Biochemist: This site on a DUF333 domain-containing protein from Chryseobacterium mixes acidic side chains, exposed hydrophobic groups and loop backbone. How does a 93-residue helical minibinder accommodate them all?

Target sequence: MKKFIMPAVVMLMATGAAFAAKKTDSSKAVVSGYRFGNAGEPACVITPKSCETSGNIVCTYNGQQLHQLEDSMCGDELFEIVTNP

Starting binder: QNPMNMLRRYRKAFAAKLSKKHMKIIKKNMKDFKKEVLKNGGKDDRKIARKHRRKLFKEVKKEVKPKDIDKVLAVGAMSFNIMKQELKALLAQ

Backbone model:
Amino acid sequence: MKKFIMPAVVMLMATGAAFAAKKTDSSKAVVSGYRFGNAGEPACVITPKSCETSGNIVCTYNGQQLHQLEDSMCGDELFEIVTNP
Amino acid sequence: QNPMNMLRRYRKAFAAKLSKKHMKIIKKNMKDFKKEVLKNGGKDDRKIARKHRRKLFKEVKKEVKPKDIDKVLAVGAMSFNIMKQELKALLAQ
Repeated sequence: MKKFIMPAVVMLMATGAAFAAKKTDSSKAVVSGYRFGNAGEPACVITPKSCETSGNIVCTYNGQQLHQLEDSMCGDELFEIVTNP
Repeated sequence: QNPMNMLRRYRKAFAAKLSKKHMKIIKKNMKDFKKEVLKNGGKDDRKIARKHRRKLFKEVKKEVKPKDIDKVLAVGAMSFNIMKQELKALLAQ
């Protein structure tokens, strides 16, 4: 067989072994949580609660969703701190 | 109490205190944000939101008197948050 159309077999091999290389996001950080300000307050107000920058459970304090401070604004939503690595 | 309904009430109350000029700045920024999120199929919505929040911040610092900056930014940030959640619900199933 001298046609050498074998590259098709090689292209099939793109899967399988990569399953063991699944990685989580490593950009997680602990930051102060901010809430939207009420009338007479700054636009974004710090709370005593800390949150993580990534996660699955929205960070809240006294029933309010917490955000990261960005350019004087309440920006990205934050997440509850997970204590288990 | 639904936190999103509370945020909508906050934005409505704050926006009522803004001028039409200030609201136009926010609305244009929101329109551009919405268009980009929809064009991208809802992917990277946090990154797109950061981009448009920064654009709003720069525009407000240039065109809005210092005494009004915080009020305009507050409504803008609430608007980004509300719209991001609404678009997420619309696009994700």

Structural biologist: Every structure and binding effect we discuss is computed, not measured. Each round mutates the template, meaning the best binder so far.

Biochemist: We begin in binder helix 4, where L73 rests against target M73. Is binding worse or better with L73→Y?

Structural biologist: Worse, by prediction, so leucine stays. The variant cannot be placed reliably on the target, so its contacts offer no explanation.

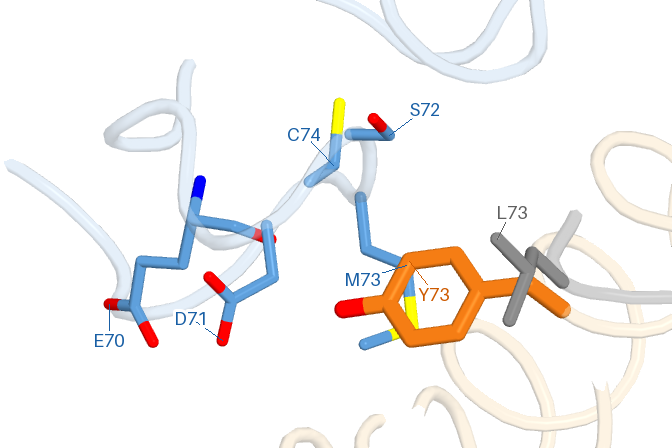
L73→Y overlaid on the earlier pose, with the old side chain gray, the new one orange and target E70 through C74 blue. These views use one predicted model apiece and draw its polar contacts as dashes; a bond that most other predictions lack is treated as absent in the text.

Biochemist: Binder Q85, in the same helix, hydrogen-bonds to target E77. Does Q85→S improve on the template?

Structural biologist: No, predicted binding is on a par, and the template stands. Serine makes no lasting contact, suggesting that the bond is dispensable.

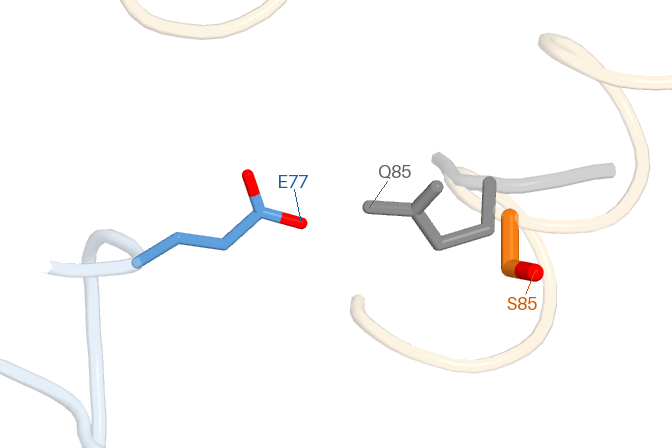
Q85→S beside target E77.

Biochemist: In helix 1, binder F14 lies against target loop residues N38 and A39. Does F14→M cost us anything?

Structural biologist: No, it gains predicted binding and joins the template. Methionine only grazes target G37, N38 and A39. Elsewhere, binder Y10 gains a hydrogen bond to the target's G37 backbone and binder D70 meets target P42, though binder N81 loses its bond to target H67. A flexible side chain may let its neighbours settle closer.

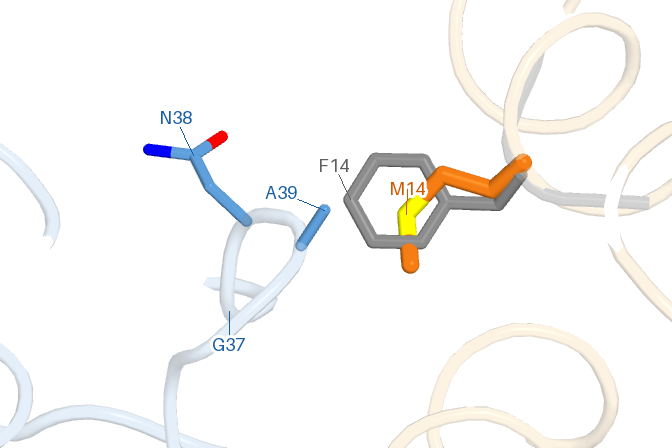
F14→M near target G37, N38 and A39, with the old binder overlaid on the new pose.

Biochemist: Binder N81, in helix 4, still touches target H67. Is N81→H beneficial, detrimental or neutral?

Structural biologist: Neutral in the prediction, so it is not kept. Histidine maintains that contact and hydrogen-bonds to target Q65, perhaps only repaying the cost of displacing water.

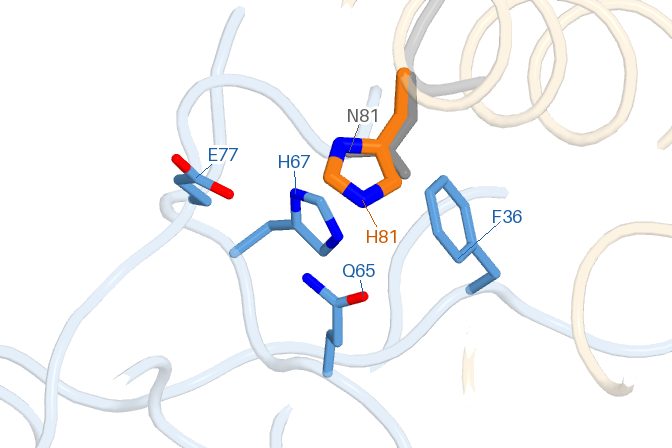
N81→H among target F36, Q65, H67 and E77.

Biochemist: In helix 3, binder R50 forms a salt bridge with target D76, while binder R53 bridges target E70 and D76 and contacts M73 and G75. Do R50→K and R53→Q together reduce binding?

Structural biologist: Yes, they reduce predicted binding, and both arginines stay. Lysine pairs with both acids, but glutamine merely brushes the target. Losing R53's charge and packing is a plausible cause, though this round cannot separate the mutations.

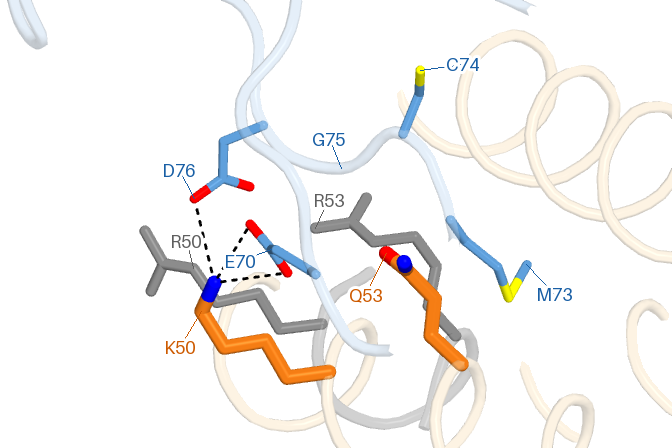
R50→K and R53→Q near target E70, M73, G75 and D76.

Biochemist: Binder D70, in helix 4, touches target P42. Tell me if D70→E compromises binding.

Structural biologist: Yes, modelled binding is compromised, so aspartate remains. Glutamate touches target P42 and A43 and hydrogen-bonds to the A43 backbone, but binder A77 loses contact with target F36. The extra length may shift the helix.

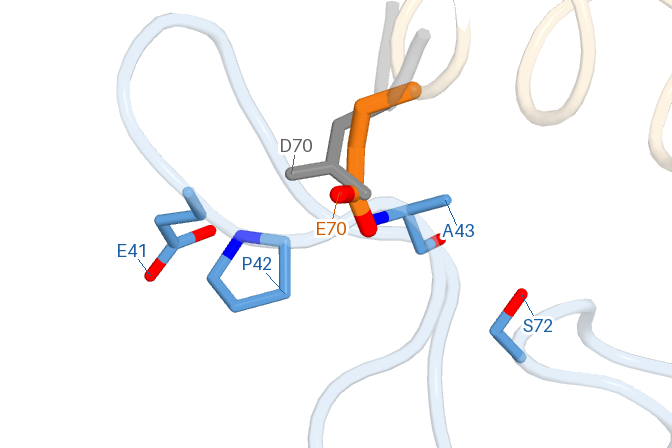
D70→E near target E41, P42, A43 and S72.

Biochemist: Binder L73 still sits against target M73. On the present template, is binding worse or better with L73→Y?

Structural biologist: Worse again in the prediction, and we keep leucine. Tyrosine contacts target S72 and M73, while binder R53 loses its packing against M73. The larger ring probably crowds that patch.

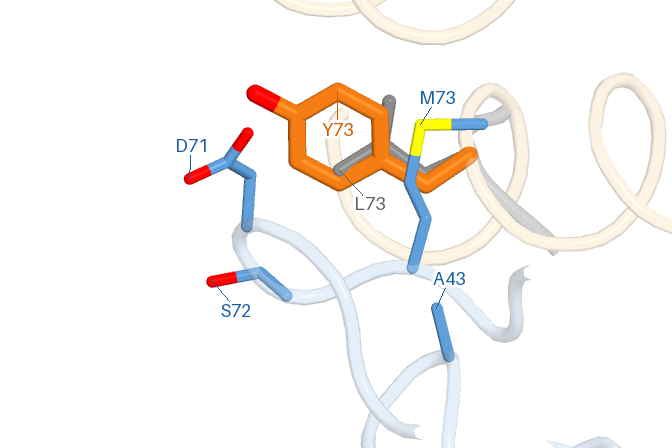
L73→Y near target A43, D71, S72 and M73.

Biochemist: Back in helix 1, binder Y10 leans on target N38 and hydrogen-bonds to it and to the G37 backbone. Compared with the template, does Y10→K improve binding?

Structural biologist: Yes, predicted binding improves greatly, giving a new template. Lysine lies along target F36 and N38 and hydrogen-bonds to N38, Q64 and the F36 backbone. Binder M14 also settles against N38. A flexible chain tipped with a hydrogen-bond donor seems to suit this polar spot, despite the positive charge of target R35 nearby.

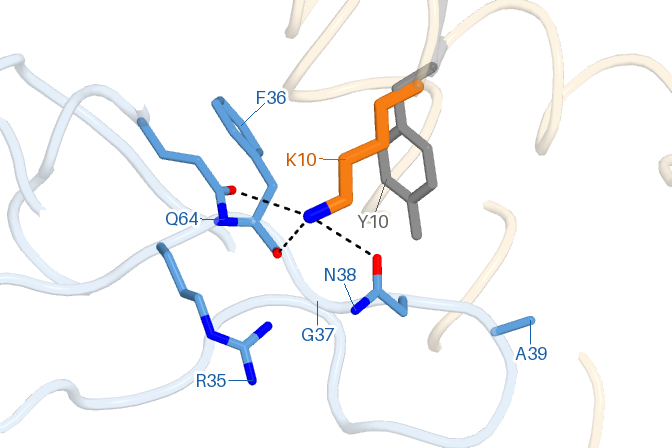
Y10→K among target R35, F36, G37, N38 and Q64.

Biochemist: With binder K10 making those hydrogen bonds, does K10→E cost us anything?

Structural biologist: Yes, computed binding weakens, so lysine stays. Glutamate finds no stable contact, even with target R35 available. It cannot donate hydrogen bonds as lysine does, which probably matters more here than complementing that charge.

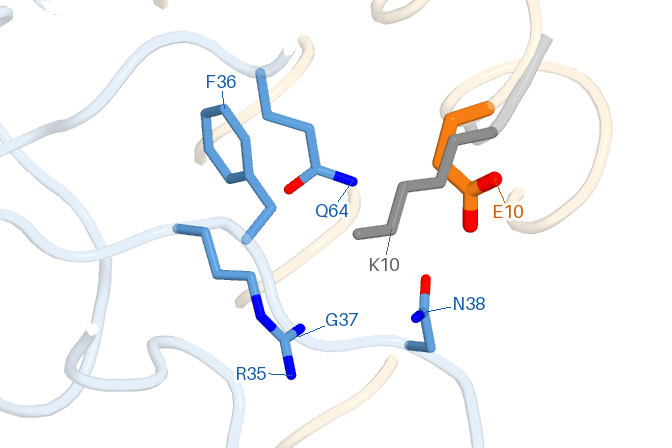
K10→E near target R35, F36, N38 and Q64.

Biochemist: Binder K84, in helix 4, only skims target E77. Choose a label for K84→G: beneficial, detrimental or neutral.

Structural biologist: Neutral, as modelled, leaving the template unchanged. Glycine has no persistent contact, while binder Q85 gains a hydrogen bond to target E77. The lysine apparently contributes little here.

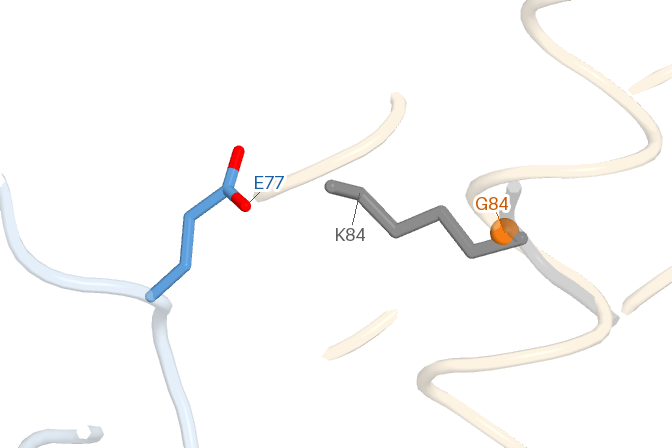
K84→G beside target E77.

Biochemist: Binder L56, in helix 3, hardly reaches target M73, and binder N81 now rests on target F36. Do L56→F and N81→H together reduce binding?

Structural biologist: No, they increase predicted binding, and both enter the template. Phenylalanine packs against target M73, while histidine contacts target F36 and H67 and hydrogen-bonds to Q65. Binder K10 and D70 lose some packing. The earlier neutral result for N81→H hints that better coverage of M73 matters, but the template differs and L56→F is never tried alone, so the credit goes to the pair.

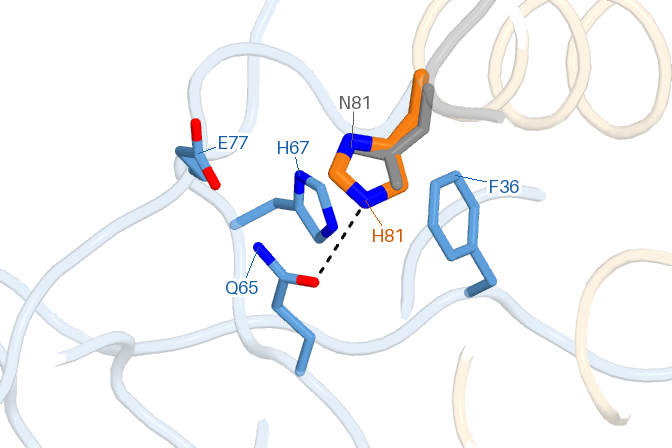
N81→H with target F36, Q65, H67 and E77.

Biochemist: Binder R50 lies against target D76 and pairs with its charge. Tell me if R50→Y compromises binding.

Structural biologist: No, predicted binding is intact, though the template keeps arginine. Tyrosine rests on target E70 instead, so the salt bridge looks replaceable. That points more suspicion at R53→Q in the earlier double mutation.

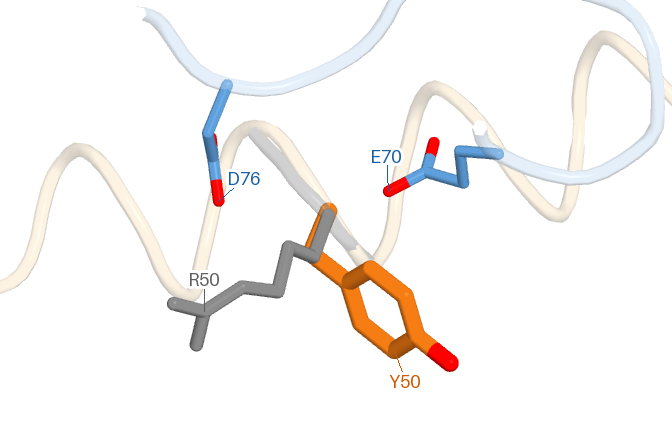
R50→Y near target E70 and D76.

Biochemist: Binder H81 touches target F36 and H67 and hydrogen-bonds to Q65. Is binding worse or better with H81→F?

Structural biologist: Neither; it is predicted to be about the same, and histidine stays. Phenylalanine contacts target F36, Q65, H67 and E77, so broader packing may offset the missing hydrogen bond.

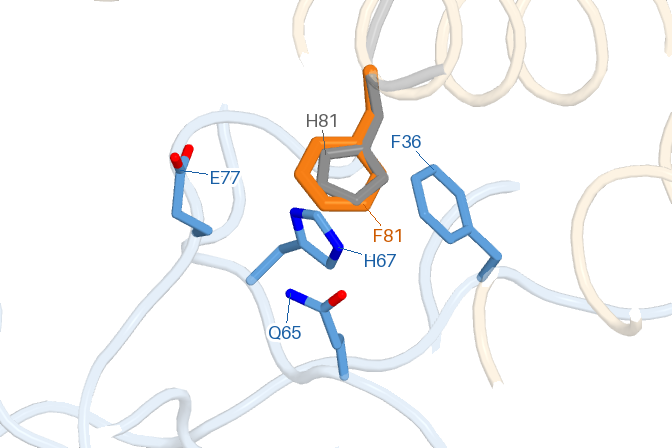
H81→F among target F36, Q65, H67 and E77.

Biochemist: Binder A77, in helix 4, sits against target M73. Does A77→I improve on the template?

Structural biologist: No, predicted binding declines sharply, so alanine remains. Isoleucine touches target F36, M73 and C74, but binder F56 loses contact with M73 and binder R54 loses its salt bridge to target D71. The branched side chain probably wedges the surfaces apart.

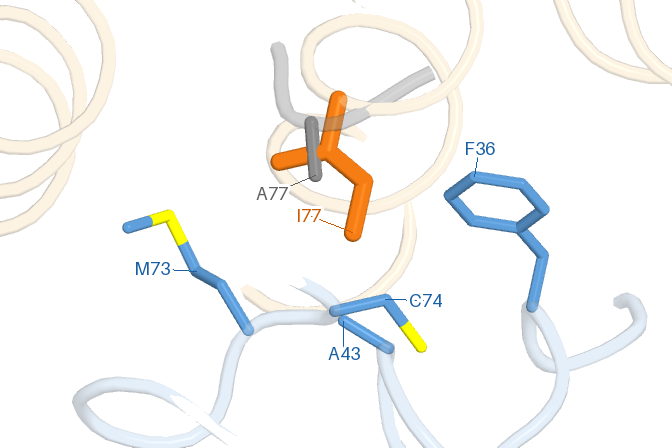
A77→I near target F36, A43, M73 and C74.

Biochemist: One helical turn away, binder A74 contacts target A43. Does A74→W cost us anything?

Structural biologist: Yes, a great deal of predicted binding is lost, and the template stands. Tryptophan reaches target G37, N38, A39 and A43 and hydrogen-bonds to the G37 backbone, but binder K10 loses its bond to the target's F36 backbone. The bulky ring likely disturbs the fit along this loop.

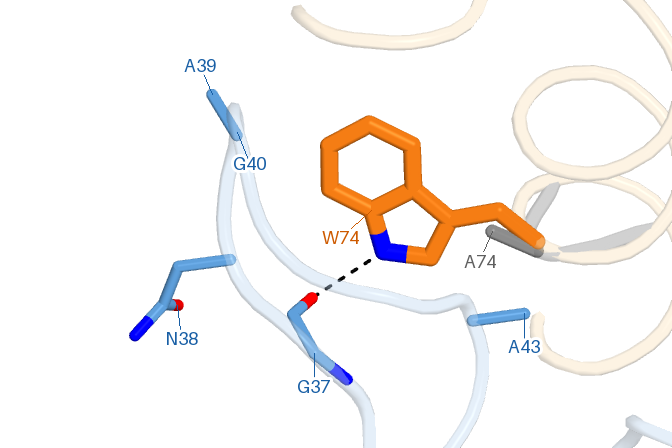
A74→W near target G37 through G40 and A43, with the old binder overlaid on the new pose.

Biochemist: In helix 3, binder R46 packs against target D76, forms a salt bridge with it and hydrogen-bonds to the backbones of target T53 and E77. Is R46→K beneficial, detrimental or neutral?

Structural biologist: Neutral by prediction, so arginine stays. Lysine retains only the packing against D76, suggesting that those polar contacts add little net benefit.

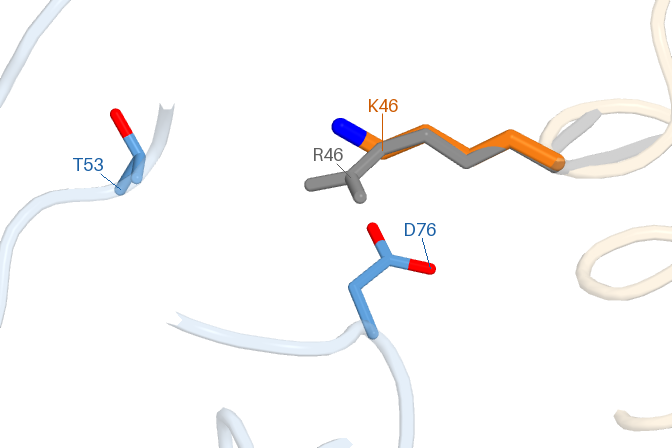
R46→K near target T53 and D76, with the old binder overlaid on the new pose.

Biochemist: Which design ranks best overall?

Structural biologist: The one carrying Y10→K, F14→M, L56→F and N81→H, predicted to bind far better than the start.

Its sequence: QNPMNMLRRKRKAMAAKLSKKHMKIIKKNMKDFKKEVLKNGGKDDRKIARKHRRKFFKEVKKEVKPKDIDKVLAVGAMSFHIMKQELKALLAQ

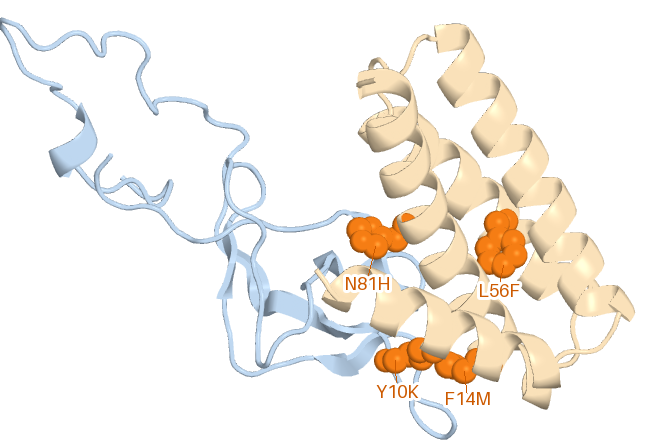
The final complex, with the target pale blue, the binder pale orange and side chains that differ from the start as orange spheres.

Biochemist: What does this target want from a binder?

Structural biologist: The predictions favor a close fit around target F36, A43 and M73. On the binder, that means small side chains at 74 and 77 and leucine at 73, with L7 and M78, never varied here, covering target F36. Binder F56 and H81 are favored together, and phenylalanine serves about as well at 81. Near target N38, they favor a flexible hydrogen-bond donor, lysine, at binder position 10 and methionine over phenylalanine at 14.

Helix 3 meets target E70, D71 and D76 with arginines. Binder R53 seems worth preserving, while R46, R50, K84 and Q85 each tolerate the single replacement tried. The predictions disfavor glutamate at binder positions 10 and 70, tyrosine at 73 and, above all, bulk at 74 or 77, where larger side chains gain contacts of their own while others are lost.